# Exploring substitutions in an antibody against a Chitinophaga helix-turn-helix protein

A serine near the end of a helix stood out in this site on a helix-turn-helix protein from Chitinophaga, because loops from both chains of the starting antibody Fv converged on it. All structures and binding outcomes here came from computation, and none was measured.

Target, possibly one domain of the protein: MAGKKSEKLDQEYYKRLGKRIKDLRISAGYKNADFFAYDHGIGRSQYSEYERGKDMRLSTLRKLAVAHGITVDVLLKGLA

Starting antibody: VH: QVQLQQSGPELVRPGASVKMSCKASGYTFIYLGMHWVKQRPGQALEWIGMIIPRSGRTTLNQKFRGKATLNVDKSSNTAYMQLSSLTSEDSAVYYCARVYQGLDYWGQGTTLTVSS VL: DIQMTQSPASLSASVGETVTITCRASENIEDYLTWYQQKQGKSPQLLVYNADNLAEGVPSRFSGSGSGTQFSLKINSLQPEDFGGYFCQHIKDSPRTFGGGTKLEVK

Backbone model:
Amino acid sequence: MAGKKSEKLDQEYYKRLGKRIKDLRISAGYKNADFFAYDHGIGRSQYSEYERGKDMRLSTLRKLAVAHGITVDVLLKGLA
Amino acid sequence: QVQLQQSGPELVRPGASVKMSCKASGYTFIYLGMHWVKQRPGQALEWIGMIIPRSGRTTLNQKFRGKATLNVDKSSNTAYMQLSSLTSEDSAVYYCARVYQGLDYWGQGTTLTVSS
Amino acid sequence: DIQMTQSPASLSASVGETVTITCRASENIEDYLTWYQQKQGKSPQLLVYNADNLAEGVPSRFSGSGSGTQFSLKINSLQPEDFGGYFCQHIKDSPRTFGGGTKLEVK
């Protein structure tokens, strides 16, 4: 029960993060996710999965923060 | 502190060109888009376009193709807009604004007056 | 181009009243709508992003709502500093069109 509940909470968090990074991409003017991923050195197929709530490596999270000119803590603010 | 300092007012004749600047400080200039917005006196805001400083890639409102040209100088953290073939319709205040979650920081505006 | 229809164009209200300003998009923009305040002679200031998120430092008497094509900005208990111009803008696609604006005047 606890392990299932924890996994569901993790998936909800990843989906909130995915929406956050999609919103920032659209705000930045990238209608096409592939162009954003290409410009910032992120695998294009992997990037679209992150926007949909796939878990990512810390190194990917740091790339996303740099891509938006912010720190990781700012990128994650308010998602918990 | 994030700050966008725009160049001073311009008084120009019809047919001329003008280049106005927007100097950014307090954040990493090359990663956040810079937008330009026109406002004639008592009128609504009109989106001109944007530039991504890292790549120099621009997106313009179709209404401003052939009128506005957007550029950046990454070494001085400055965005530029040139307006060409000026007419009285171009008399307005022009704003630069950076984008993050919305246009969250705006310059003070540059007033352009086109008169004979 | 996505058209933004903002209403009313002008609104008179007293300090302490609650007002609502609306924007309608000509096509679905999901939650990609922003609200700005512009006081006479000043630059615009961001109020709300992604339809319902208050920007940093914006008082809680402001609230945004809506999704799809219909959006509202509500100002509870108007204060003297709230009078001025209000604009919506979509960021779903290019051009990033503004609404025509609402002038909020003291009655």

H: and L: mark the antibody's heavy and light chains, each numbered sequentially. Residues without a prefix belong to the target.

## Trial 1: L:asparagine 50 to threonine

L:Asn50, which rested against Asp23, became threonine. Predicted binding was essentially unchanged, so the starting antibody remained the baseline. Threonine also lay against Asp23, suggesting that either small polar residue fitted.

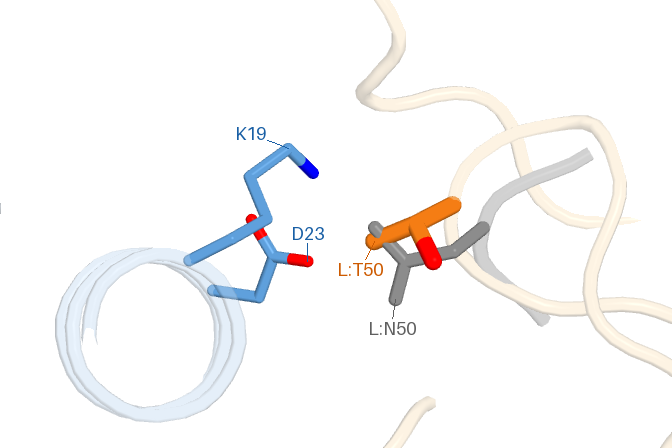
L:asparagine 50 to threonine near Lys19 and Asp23, with the old side chain gray, the new one orange and target residues blue. Only one of the repeated predictions is pictured each time, with dashes for its possible hydrogen bonds; a bond that most other predictions lack is treated as absent in the text.

## Trial 2: H:glycine 102 to leucine

Leucine replaced H:Gly102, which only grazed Ser27. The calculation had no preference, and glycine stayed. Leucine reached hydrophobic Val74, but H:Val99 and H:Tyr100 lost their Ser27 contacts amid other rearrangements, so gains and losses may have cancelled.

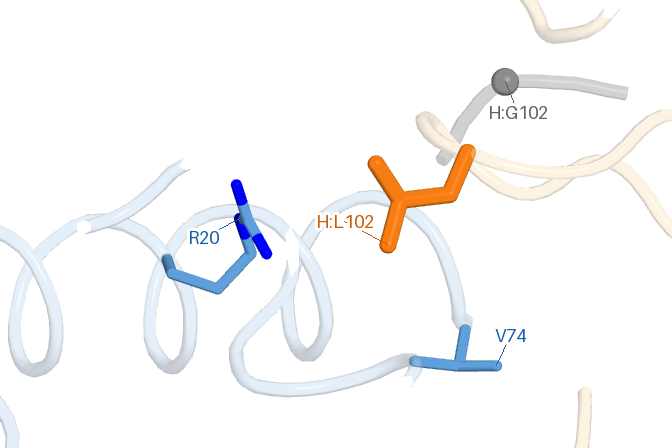
H:glycine 102 to leucine near Arg20 and Val74, with the old binder superimposed on the new pose.

## Trial 3: H:tyrosine 31 to leucine, H:arginine 57 to tyrosine, L:isoleucine 91 to tyrosine

Before these substitutions, H:Tyr31 touched Val66 and Gly69, H:Arg57 formed a salt bridge with Asp39, and L:Ile91 met Ser27. The trio roughly matched the baseline in silico and was set aside. H:Tyr57 reached Phe35 and L:Tyr91 added Ile26, perhaps offsetting the lost salt bridge and Val66 contact.

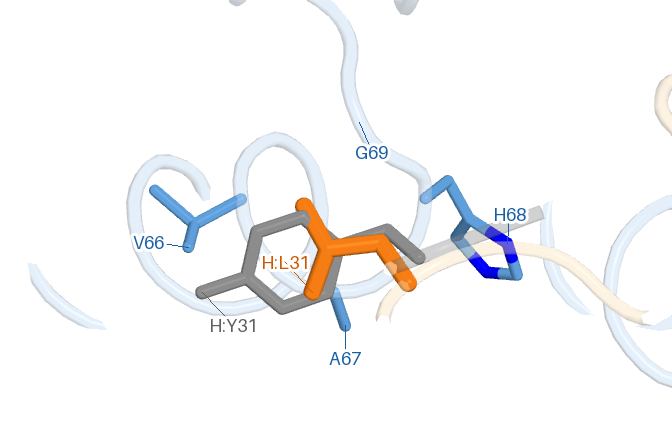
H:tyrosine 31 to leucine beside Val66 through Gly69.

## Trial 4: H:isoleucine 52 to histidine

H:Ile52, nestled against Tyr30, became histidine. The predicted effect was neutral, leaving isoleucine in place. Histidine merely brushed Ala28 and Tyr30, and the contacts did not explain why looser packing cost so little.

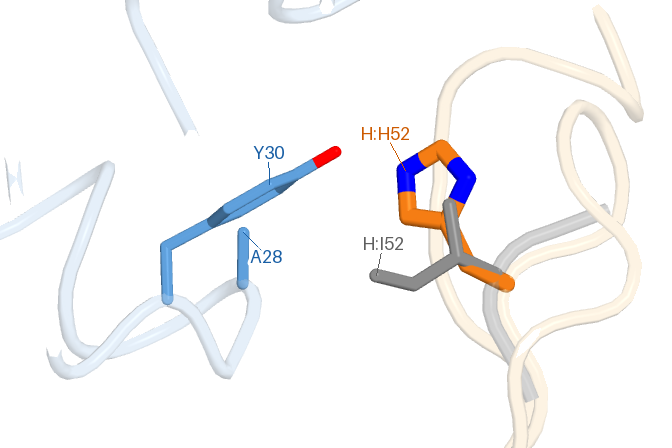
H:isoleucine 52 to histidine near Ala28 and Tyr30.

## Trial 5: H:tyrosine 31 to glutamate

Glutamate replaced the H:Tyr31 ring that lay across Val66 and Gly69. This variant was expected to bind about equally well and was not kept. Only the Gly69 contact survived, suggesting that the ring was dispensable.

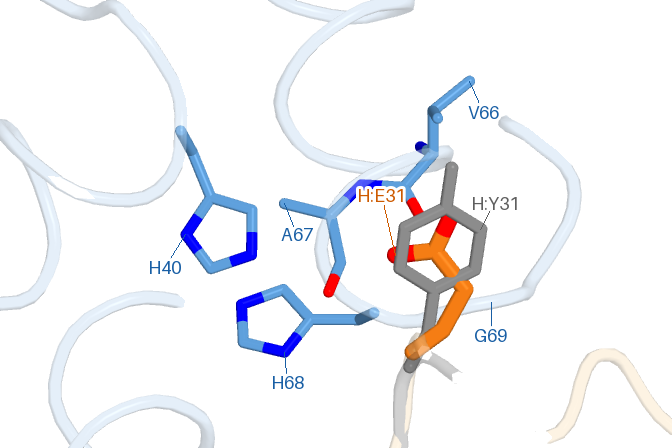
H:tyrosine 31 to glutamate near His40, Val66 and Gly69.

## Trial 6: H:tyrosine 31 to glutamine

The same tyrosine, against Val66 and Gly69, next became glutamine. The calculation again gave a tie, and the baseline held. Glutamine hydrogen-bonded to both residues' backbones, possibly just replacing bonds otherwise made with water.

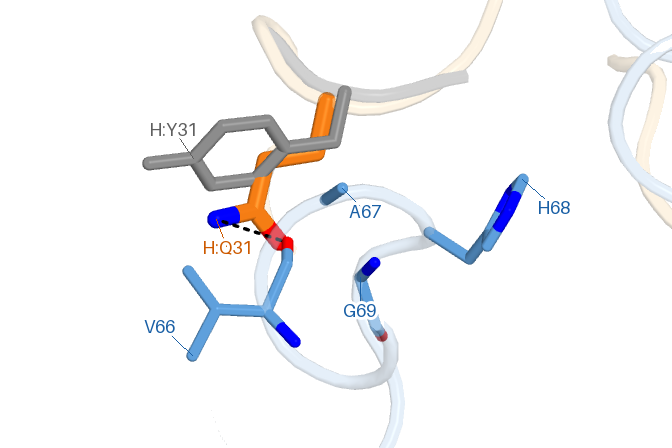
H:tyrosine 31 to glutamine alongside Val66 through Gly69.

## Trial 7: H:tyrosine 31 to phenylalanine, H:isoleucine 52 to histidine, H:valine 99 to isoleucine

Originally H:Tyr31 contacted Val66 and Gly69, H:Ile52 met Tyr30, and H:Val99 touched Ser27. Replacing all three left predicted binding about level, and none was adopted. H:Phe31 retained Gly69, H:Ile99 retained Ser27, and H:His52 hydrogen-bonded to the Ala28 backbone, apparently an even trade for the lost packing.

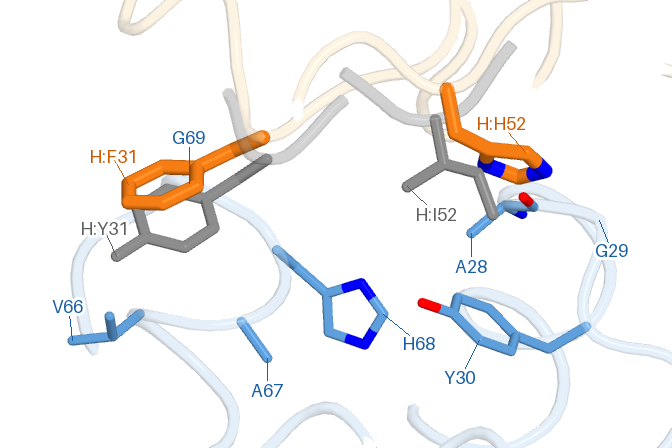
H:tyrosine 31 to phenylalanine and H:isoleucine 52 to histidine near Ala28, Tyr30, Val66 and Gly69.

## Trial 8: H:tyrosine 31 to phenylalanine, H:glycine 102 to leucine, L:tyrosine 32 to alanine

L:Tyr32 had lain against Ile26 and Asp23, hydrogen-bonding to the latter. H:Tyr31 had covered Val66 and Gly69, while H:Gly102 skimmed Ser27. The combination was predicted to bind worse and was dropped.

The antibody shifted, and although H:Phe31 and H:Leu102 found new partners, L:Ala32 made no consistent contact. Since the heavy-chain substitutions had been tolerated in earlier trials, losing L:Tyr32 was the likeliest cause, though it was never tested alone.

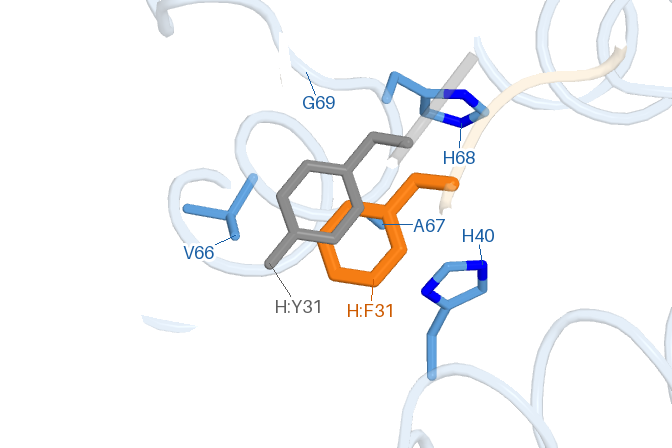
H:tyrosine 31 to phenylalanine near His40, Val66 and Ala67.

## Trial 9: L:arginine 96 to glutamate

This substitution reversed the charge of L:Arg96, which hydrogen-bonded to the backbones of Ile26 and Ser27. The variant outperformed in silico and became the baseline.

L:Glu96 packed against Lys31 and took over its salt bridge from L:Asp93. The L:Ile91 backbone also bonded to Lys31, and a backbone bond to Ser27 passed from H:Tyr100 to H:Gln101. An acid probably suited the neighborhood of this lysine better than another positive charge.

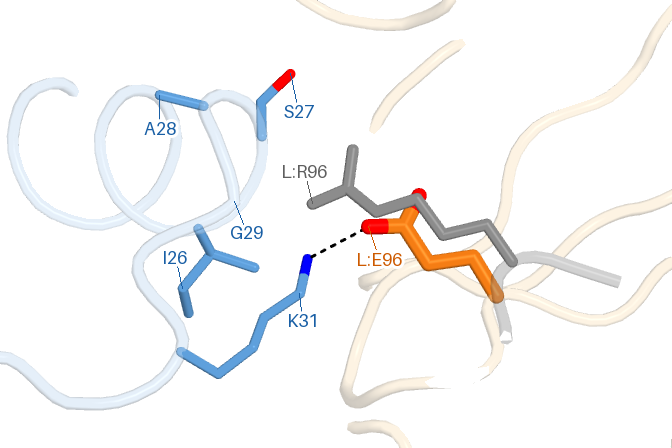
L:arginine 96 to glutamate near Ile26, Ser27 and Lys31.

## Trial 10: H:glycine 102 to arginine

H:Gly102, whose backbone now hydrogen-bonded to Ser27, became arginine. Computed binding hardly moved, so glycine remained. Arginine lost that bond and sat near the similarly charged Arg20, but new contacts elsewhere, with Ala28, Phe35 and Ala67, may have compensated.

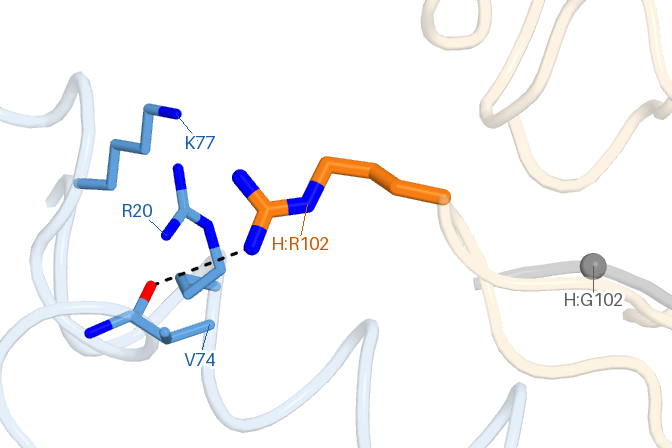
H:glycine 102 to arginine near Arg20, Val74 and Lys77, with the old binder overlaid on the new pose.

## Trial 11: L:aspartate 31 to tryptophan

Tryptophan replaced L:Asp31, which formed a salt bridge with Lys19 but also sat near negatively charged Asp23. The predicted effect was positive, and the substitution joined L:Glu96 in the baseline.

The indole lay across Lys19 and Asp23 and hydrogen-bonded to Asp23. Relieving repulsion while adding a broad packing surface plausibly outweighed losing the Lys19 salt bridge and another between L:Glu30 and Lys22.

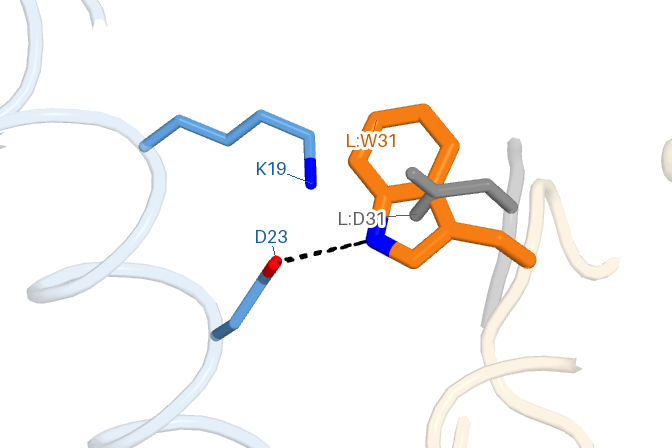
L:aspartate 31 to tryptophan beside Lys19 and Asp23.

## Trial 12: H:tyrosine 100 to phenylalanine

H:Tyr100, seated on Leu24 and Ile70, lost its hydroxyl. The calculation favored neither version, and tyrosine stayed. Phenylalanine preserved both hydrophobic contacts, implying that the ring did the work.

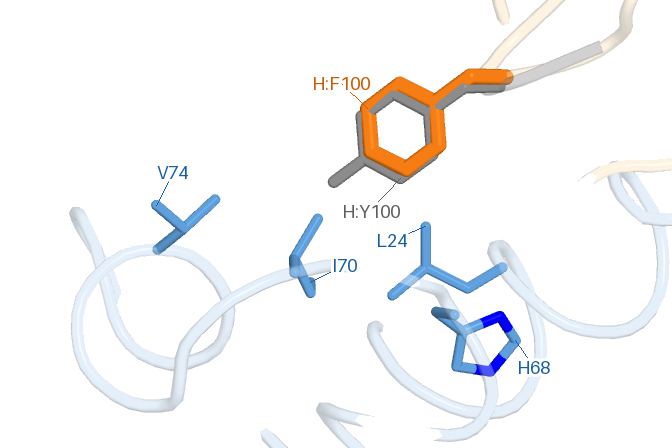
H:tyrosine 100 to phenylalanine among Leu24, His68, Ile70 and Val74.

## Trial 13: H:tyrosine 31 to valine, H:leucine 32 to arginine, H:arginine 57 to histidine

In the baseline, H:Tyr31 touched Val66 and Gly69, H:Leu32 scarcely reached His68, and H:Arg57 leaned on Phe35 while pairing with Asp39. The variant was expected to be a stronger binder, and all three substitutions were carried forward.

H:Arg32 hydrogen-bonded to the backbones of His68 and Gly69. H:Val31 kept Gly69, and H:His57 kept Phe35 without the salt bridge. Arginine suits the exposed carbonyls at a helix end, which may explain the gain, but no variant isolated its contribution.

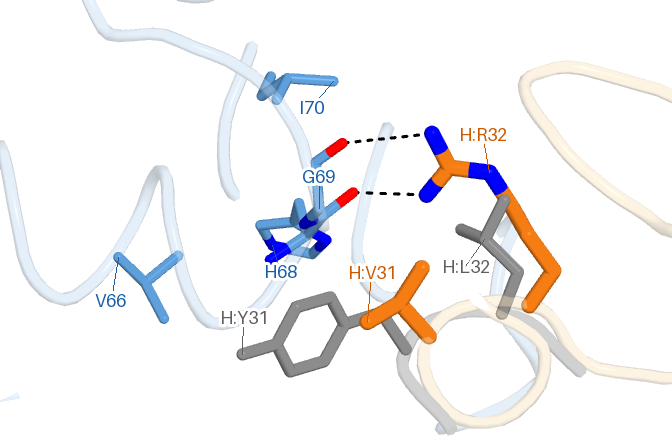
H:tyrosine 31 to valine and H:leucine 32 to arginine near Val66, His68, Gly69 and Ile70.

## Trial 14: H:isoleucine 52 to valine

H:Ile52, by now touching both Tyr30 and Phe35, was shortened by one carbon. The variant was predicted to bind far worse and was discarded. Valine retained Tyr30 but no longer reached Phe35. Spanning both rings may have become important in this baseline, whereas histidine had been tolerated when isoleucine packed against Tyr30 alone.

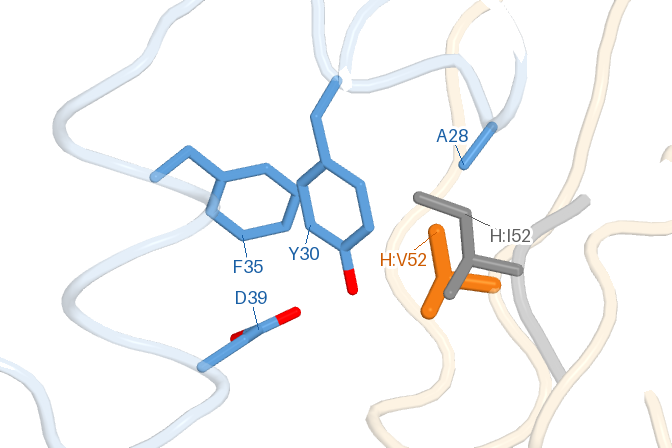
H:isoleucine 52 to valine near Tyr30 and Phe35.

## Trial 15: H:serine 55 to asparagine, H:glycine 102 to tyrosine, L:aspartate 93 to asparagine

H:Ser55 and L:Asp93 had made glancing contact with Asp39 and Lys31, respectively, and the H:Gly102 backbone had bonded to Ser27. The set was strongly disfavored by the calculation and was rejected.

H:Asn55 gained a hydrogen bond to Asp39, but H:Tyr102 lost the Ser27 bond and hardly reached Val74, while L:Asn93 removed a negative charge near Lys31. Either loss could have contributed, though bulky residues had been tolerated in place of H:Gly102. The contacts did not clearly explain so large a drop.

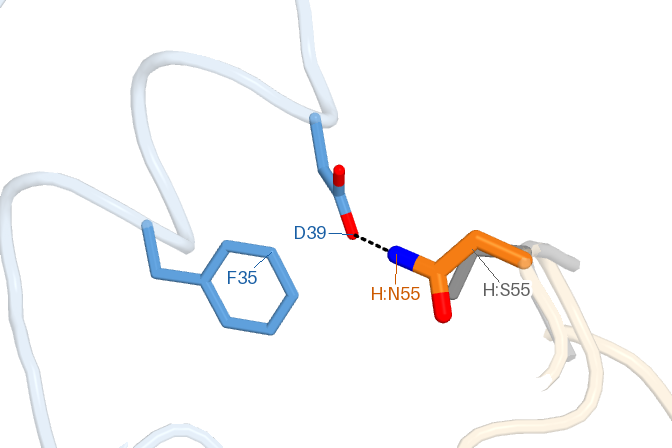
H:serine 55 to asparagine near Phe35 and Asp39.

## What the predictions favored

The best design came from trial 13 and was predicted to bind far better than the start, with a confidently modelled interface. It carried H:Val31, H:Arg32, H:His57, L:Trp31 and L:Glu96.

Final antibody: VH: QVQLQQSGPELVRPGASVKMSCKASGYTFIVRGMHWVKQRPGQALEWIGMIIPRSGHTTLNQKFRGKATLNVDKSSNTAYMQLSSLTSEDSAVYYCARVYQGLDYWGQGTTLTVSS VL: DIQMTQSPASLSASVGETVTITCRASENIEWYLTWYQQKQGKSPQLLVYNADNLAEGVPSRFSGSGSGTQFSLKINSLQPEDFGGYFCQHIKDSPETFGGGTKLEVK

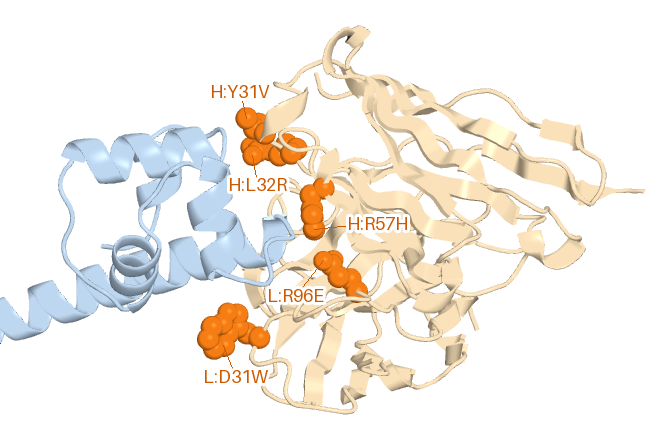
The final complex, with the target pale blue, the binder pale orange and substituted side chains as orange spheres.

On the light chain, the predictions favored an acid facing Lys31, supplied by L:Glu96, and hydrogen-bonding aromatics over Asp23, supplied by L:Trp31 and probably L:Tyr32. On the heavy chain, they favored H:Ile52, long enough to span Tyr30 and Phe35, and the combination of H:Val31, H:His57 and backbone-binding H:Arg32. Either tyrosine or phenylalanine at H:100 covered Leu24 and Ile70, while the backbones of H:Gln101 and H:Gly102 held Ser27. Position H:31 accepted varied chemistry.

The predictions argued against like charges beside Lys31 or Asp23, shortening H:Ile52 and, less certainly, removing the L:Tyr32 ring. Enlarging H:Gly102 never improved predicted binding, and extra hydrogen bonds alone did not guarantee a computed gain.